Client: How does a small helical binder cover a surface where greasy side chains and prolines lie among charged groups? My target is the alpha subunit of bacterial protocatechuate 3,4-dioxygenase.

Target sequence: MTQASLLPHPSALLDAKRLELIKGYRVHEMRTPARPVKVITPSQTIGPFFSPQIIRPGDDDLACLAPGAARAQGTPIVMTGRVTDEDGRPVRKALIEVWQANKWGKYDHPDDITDAPLDPNFKGWGRMLTDTDGRYRLRSIKPGPYPNPGYDNWMRPPHIHYSIFAAGLMQRLITQVYFPGEPLNDIDPILNGIEDLEARASLIAVPQPAERNGALAFEFDIVLRGKAETPFFVDA

Starting minibinder, 72 residues: GMTRAEKEARLEELLAEIKLINKGIQVVFNHYKEAIKLGDEYAEGYRKLAKLLRNVLEGLMDEWYEIKRQLQ

Predicted complex (target, then binder):
Amino acid sequence: MTQASLLPHPSALLDAKRLELIKGYRVHEMRTPARPVKVITPSQTIGPFFSPQIIRPGDDDLACLAPGAARAQGTPIVMTGRVTDEDGRPVRKALIEVWQANKWGKYDHPDDITDAPLDPNFKGWGRMLTDTDGRYRLRSIKPGPYPNPGYDNWMRPPHIHYSIFAAGLMQRLITQVYFPGEPLNDIDPILNGIEDLEARASLIAVPQPAERNGALAFEFDIVLRGKAETPFFVDA
Amino acid sequence: GMTRAEKEARLEELLAEIKLINKGIQVVFNHYKEAIKLGDEYAEGYRKLAKLLRNVLEGLMDEWYEIKRQLQ
Repeated sequence: MTQASLLPHPSALLDAKRLELIKGYRVHEMRTPARPVKVITPSQTIGPFFSPQIIRPGDDDLACLAPGAARAQGTPIVMTGRVTDEDGRPVRKALIEVWQANKWGKYDHPDDITDAPLDPNFKGWGRMLTDTDGRYRLRSIKPGPYPNPGYDNWMRPPHIHYSIFAAGLMQRLITQVYFPGEPLNDIDPILNGIEDLEARASLIAVPQPAERNGALAFEFDIVLRGKAETPFFVDA
Repeated sequence: GMTRAEKEARLEELLAEIKLINKGIQVVFNHYKEAIKLGDEYAEGYRKLAKLLRNVLEGLMDEWYEIKRQLQ
């Protein structure tokens, strides 16, 4: 017996409004480069293991493989911020590790399926220590949106993963920074799952005057503990 | 060109369209995953449709960013 499909025909999943939007898109399809296709996102697994004691020149720059090398495609950004404790004091020598998708939403990670393009100039991860004022600075490009398998491939807004480790912490603290003014922020289940509106807003980077070279600049402060504590996520 | 009020109204419309397309991506991709598990003949159709909807989403977001830039 030949088994007929038990699933609806793909065309049955489109209503009139979506069909209208698809017609509009066909005019723009040619300007879109290869797309990320991701069934499983690295954000739902532990990111690449970094050796916490080794920091090399250029580790704070995600947009090139090494100092002086060619730069990745995308909108250049700088993210700065301060790490503070519960008393508002700077936390020096905190290890910050960051990880993000490239401009097309592709992660350079073994668990990311490979039918979306990588940027050969995009390192995609970074690490740094906070200075004596608790401050950090990284350079990157703005990541593209990507599907999140843990939410049935809901397209996520641009974001950067943060891992913070400091003396006196019993474990790594994991969070994500989001970008201001992004339309997907308003509908993201992960961001909007944070019920405390001030805590939710604290994950959105604060725009700063652009750098002299034209890079977009943002501030993202991290509070490790206490009433104003940054929202942290549980790995498992 | 559009007035400021028209641009603001278009941004609200774009957010609704983005949400509609993002929900469509979610639904289509869930069917794709199920089709892969079942060996269903529609799997490739779902994959192509999800890809098309992602392209539409990107186009809607490009328009949203452009209008935001014009309002600065």

Consultant: Its two helices need to shield the nonpolar patches from water without leaving buried polar groups unpaired. All the structures and binding outcomes here are computed predictions, not measurements.

Client: What happens with E41N in the binder's loop, plus M61Y and Y65S in helix 2?

Consultant: This mutant scores below the start, which stays. Originally, Glu41 grazes target Ser5, Met61 rests on target Pro145, Pro183 and Leu184, and Tyr65 hydrogen-bonds to target Glu182. The mutant has no reliable placement, so disruption of that patch is only a guess.

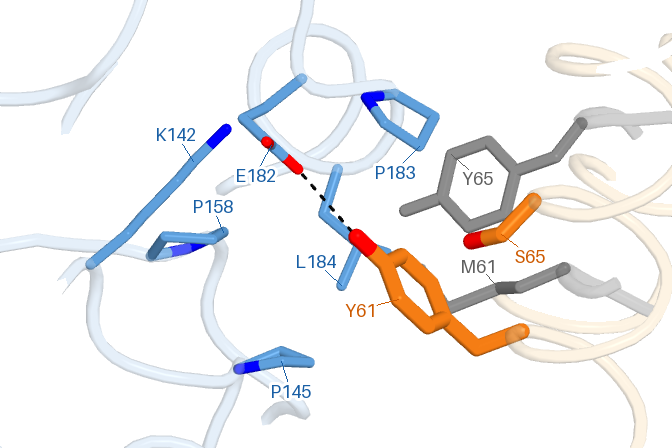
M61Y and Y65S near target Pro145, Glu182, Pro183 and Leu184, with old side chains gray, new ones orange and target residues blue. The close-ups each come from a single predicted structure, whose polar contacts are dashed; a bond that most other predictions lack is treated as absent in the text.

Client: And N30D in helix 1, with N55Y and L57R in helix 2?

Consultant: The predicted effect is negative, so the start remains. Asn30 has no stable partner, Asn55 hydrogen-bonds to target Tyr25, and Leu57 lies against target Met155. A charge may suit that methionine poorly, but the mutant's position is too uncertain to tell.

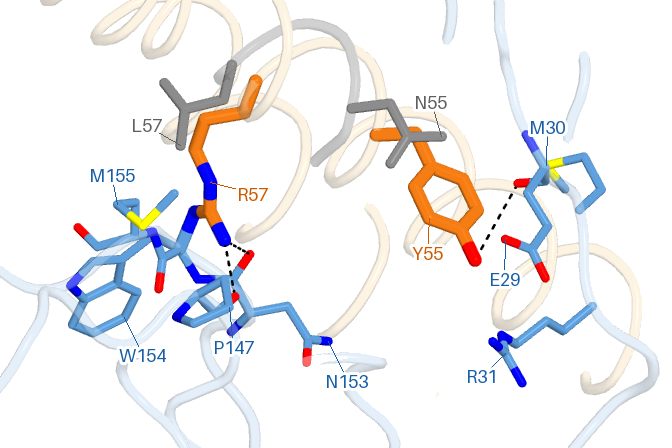
N55Y and L57R, with target Met30, Arg31, Trp154 and Met155.

Client: What about Y32Q alone, in helix 1?

Consultant: It scores far above the start and becomes the best design so far. Tyr32 has no lasting contact, and Gln32 only brushes target Ile113, which hardly explains the gain. Elsewhere, binder Phe29 reaches that isoleucine and binder Gln26 bonds to the backbone of target Asp152. Perhaps removing the bulky ring lets its neighbors settle.

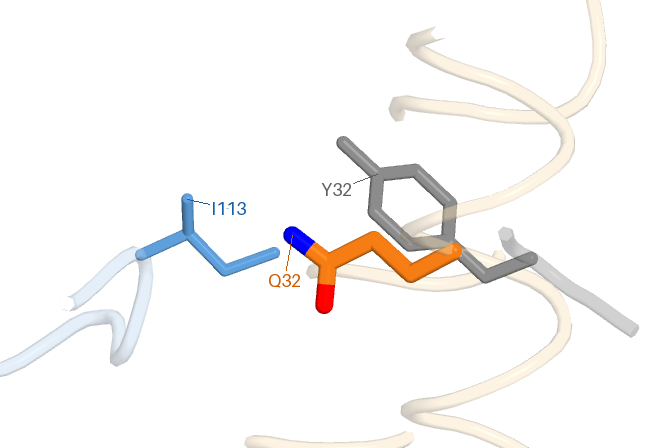
Y32Q beside target Ile113.

Client: Keeping Gln32, what do N55Y, L57F and W64M do in helix 2?

Consultant: By the model, this mutant is far less likely to bind. Tyr55 finds target Met30, Phe57 extends from target Met155 to Pro145 and Leu184, and Met64 keeps the tryptophan's partner, target Pro183. However, binder Leu15 loses target Pro183 and Asp186, and binder Glu17 loses its salt bridge to target Lys17. Added bulk may disturb the other helix's fit.

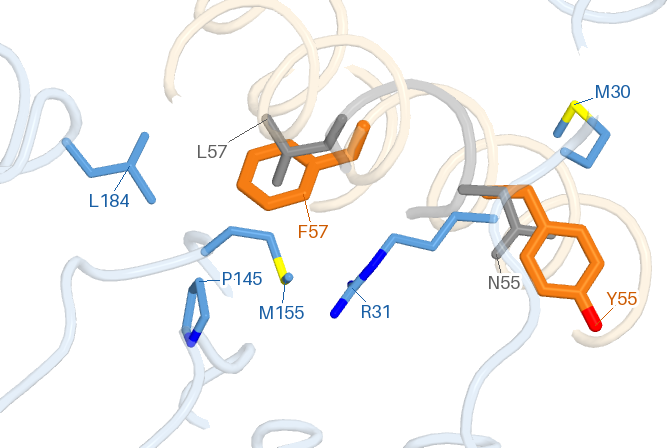
N55Y and L57F among target Met30, Pro145, Met155 and Leu184.

Client: How about R47Y, L49V and E63Q, along the same helix?

Consultant: The predicted effect is strongly negative. Beforehand, Arg47 forms a salt bridge with target Asp115, Leu49 touches target Pro10 and Leu14, and Glu63 hydrogen-bonds to target Tyr25. Tyrosine cannot supply arginine's charge, but without a trustworthy structure the blame cannot be divided.

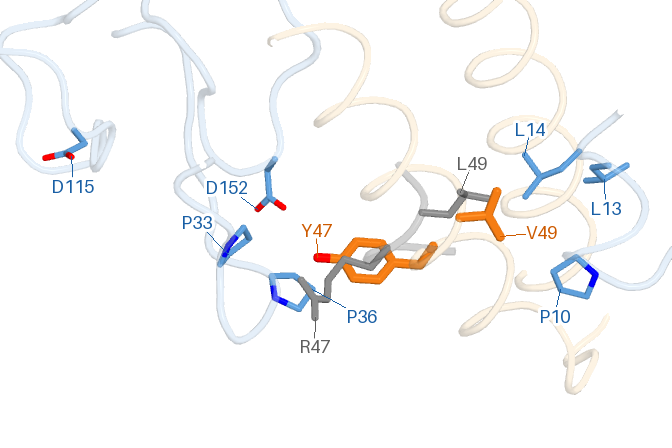
R47Y and L49V, with target Pro10, Leu14 and Asp115.

Client: And L15I in helix 1?

Consultant: It scores about level with the best design so far, so leucine stays. Both isomers meet target Pro183 and Asp186. Isoleucine gives up target Ile187, which binder Asn22 picks up, suggesting some tolerance for shape here.

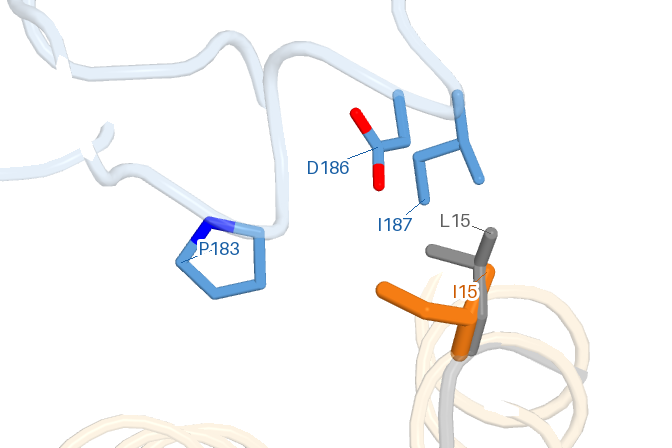
L15I near target Pro183, Asp186 and Ile187.

Client: What of K33L in helix 1, with L60E and Y65F in helix 2?

Consultant: Together they score far below the Y32Q design. Lys33 leans on target Ile113, whereas Leu33 just skims target Asn153. Glu60 abandons leucine's contact with target Tyr25 and scarcely reaches target Leu21. Phe65 still touches target Glu182 and Pro183 but lacks the hydroxyl that bonds to the glutamate. Any of these losses could matter.

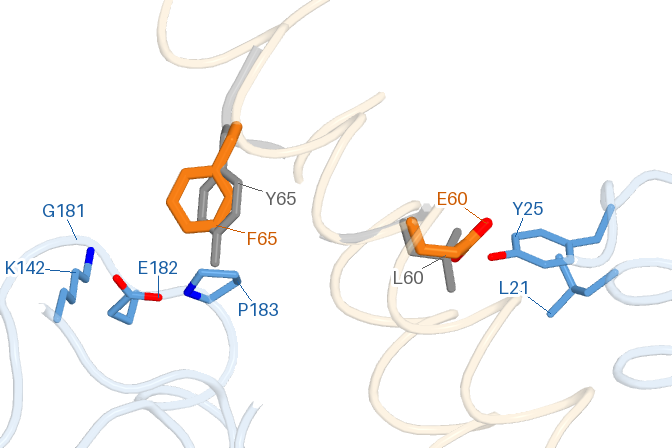
Y65F and L60E, with target Leu21, Tyr25, Glu182 and Pro183.

Client: What does L53N do by itself in helix 2?

Consultant: It makes binding much less likely, by the model. Leu53 sits against target Ile22, while Asn53 makes only glancing contact with target Arg18 and Ile22. Several helix 1 contacts also disappear. A polar amide probably sheds water here without adequate compensation.

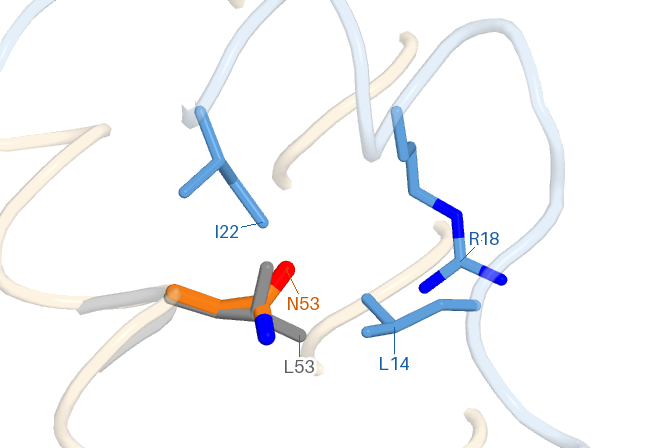
L53N beside target Leu14, Arg18 and Ile22.

Client: Suppose I combine H31Y in helix 1, D40T in the loop and R54Y in helix 2?

Consultant: That scores far below the best design so far. His31 ordinarily meets target Pro8 and Leu13, Asp40 hydrogen-bonds to target Ser5, and Arg54 bonds to the backbone of target Asp115. The mutant cannot be placed with confidence, leaving the cause open.

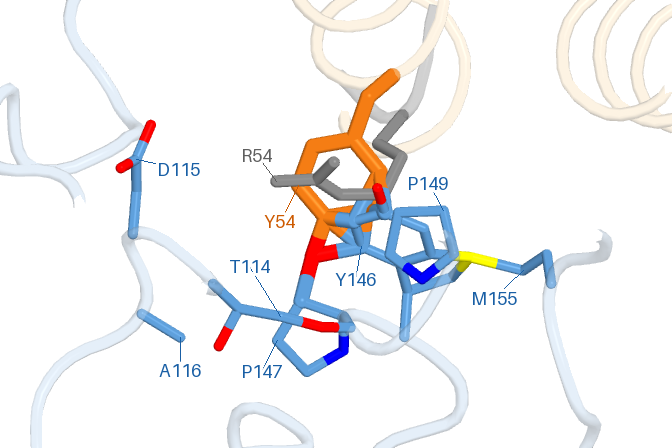
R54Y, with target Thr114, Asp115 and Met155.

Client: And N30S and E34A in helix 1, with L49M in helix 2?

Consultant: Their predicted effect is negative. In the Y32Q design, Asn30 hydrogen-bonds to target Asn153 and to both backbone and side chain of target Asp152. Serine keeps just the bond to the aspartate's side chain. Ala34 largely loses target Leu7, while Met49 retains target Pro10 and Leu14. The shortened side chains are plausible culprits, though neither is isolated.

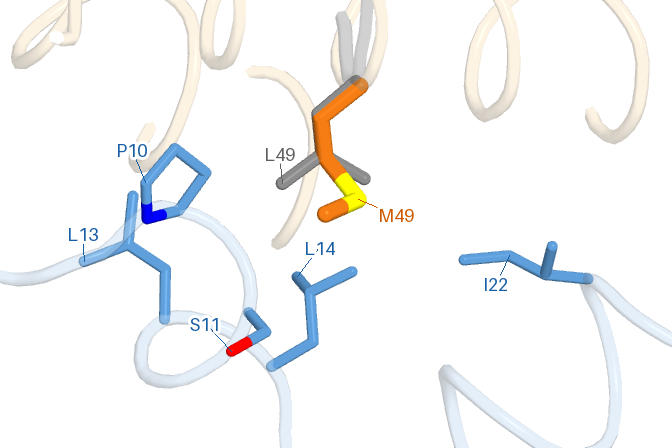
L49M near target Pro10, Leu13 and Leu14.

Client: How does F29M fare in helix 1?

Consultant: It scores above the Y32Q design and is carried forward with Gln32. Methionine keeps phenylalanine's contacts with target Ile113, Pro147 and Asn153, but drops target Thr114. No added contact explains the gain; a flexible chain may simply fit more comfortably than a rigid ring.

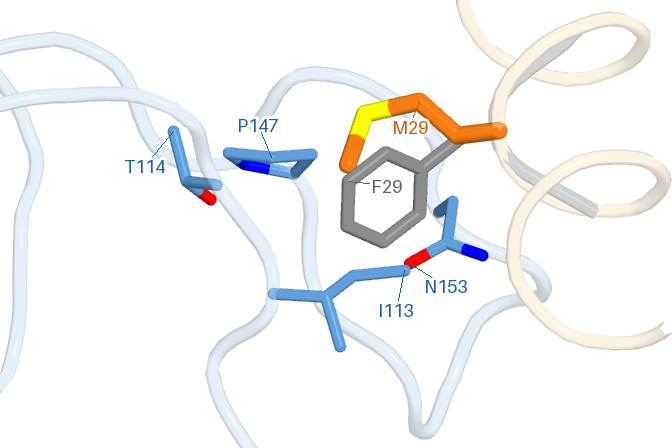
F29M among target Ile113, Thr114, Pro147 and Asn153.

Client: What if E17V, I18M and I25F are added to that helix?

Consultant: The predicted effect is positive, and all three join the best design so far. Val17 keeps target Leu21, Met18 keeps target Pro183, and Phe25 spans target Pro147 and Met155, where isoleucine reaches only the methionine. Binder Arg54 also switches its backbone bond from target Asp115 to Pro145. Aromatic rings often stack well on proline, and valine suits a leucine neighbor, but the credit belongs to the group.

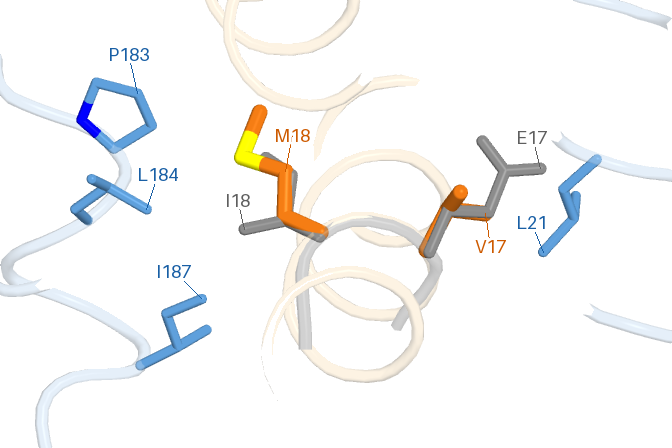
I18M and E17V, with target Leu21, Pro183, Leu184 and Ile187.

Client: What about V56K in helix 2?

Consultant: The predicted effect is roughly neutral, and valine stays. Lysine preserves contact with target Ile22 and Tyr25, presumably through its hydrocarbon stem, and bonds to the backbone of target Leu21. Meanwhile binder Leu60 loses target Tyr25, so gains and losses may cancel.

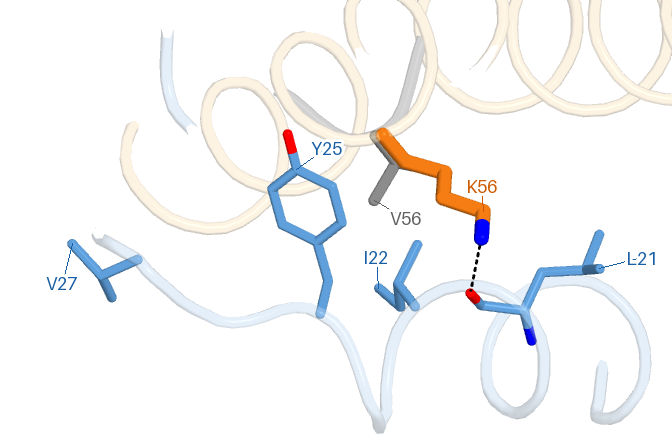
V56K beside target Leu21, Ile22 and Tyr25.

Client: And L49F, also in helix 2?

Consultant: By the model, it is about as likely to bind, so leucine is retained. Leu49 touches target Leu14, whereas Phe49 finds no consistent partner, and binder Val17 and Leu20 lose contacts too. The contacts do not explain why this costs so little.

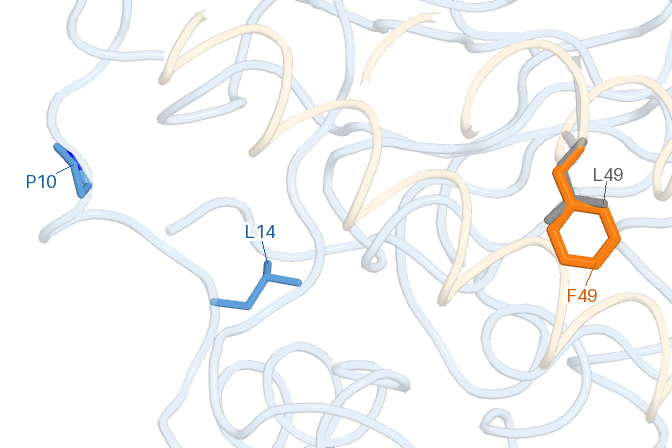
L49F near target Pro10 and Leu14.

Client: How do F25L and A35V in helix 1 fare with E63D in helix 2?

Consultant: They score below the best design so far. Leu25 keeps target Met155 but loses Pro147, position 35 still only grazes target Leu7, and the shorter Asp63 loses the bond to target Tyr25. Reduced reach may be responsible, although the whole binder also shifts.

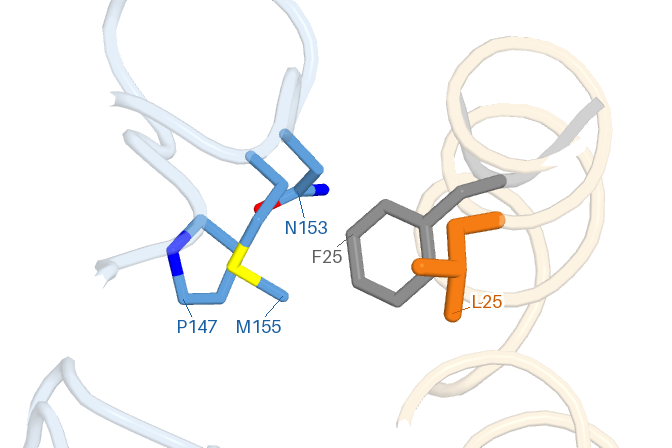
F25L, with target Pro147, Asn153 and Met155.

Client: Which design comes out best overall?

Consultant: The one carrying E17V, I18M, I25F, F29M and Y32Q. It scores far above the start, with a confidently predicted interface.

Its sequence: GMTRAEKEARLEELLAVMKLINKGFQVVMNHQKEAIKLGDEYAEGYRKLAKLLRNVLEGLMDEWYEIKRQLQ

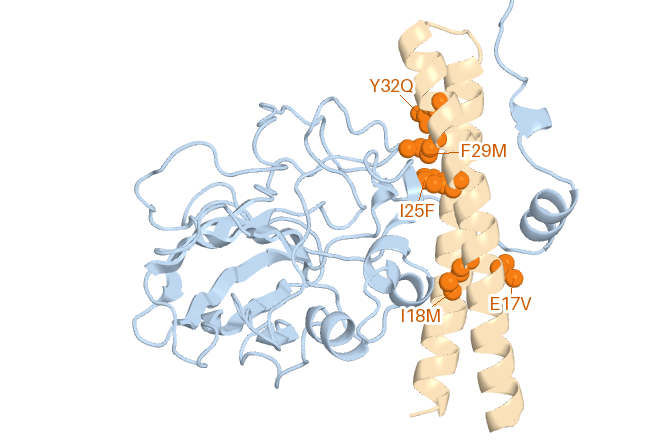
The whole complex, with the target pale blue, the binder pale orange and side chains that differ from the start as orange spheres.

Client: So what does this target want from a binder?

Consultant: The predictions favor nonpolar side chains over three areas. Binder Leu20, Leu53, Val56 and Leu60 cover the target's Leu21, Ile22 and Tyr25. Binder Phe25, Met29 and Leu57 cover its Ile113, Pro147 and Met155. Binder Leu15, Met18, Met61 and Trp64 gather around its Pro183. In addition, the rings of binder Tyr42 and Tyr46 lie along the target's N-terminal stretch.

Around these areas, the favored design has polar groups long enough to reach their partners: Asn30 to target Asp152 and Asn153, Arg47 and Lys51 to target Asp115, Arg54 to target backbone, Glu63 to target Tyr25, and Tyr65 to target Glu182. Their individual worth is uncertain, since the evidence comes from contacts and combined changes.

Single changes give the clearest guidance. The predictions favor glutamine over tyrosine at binder position 32 and methionine over phenylalanine at 29, and tolerate the alternatives tried at 15, 49 and 56. They argue against putting a polar amide at 53, and against adding bulk merely to touch more of the target.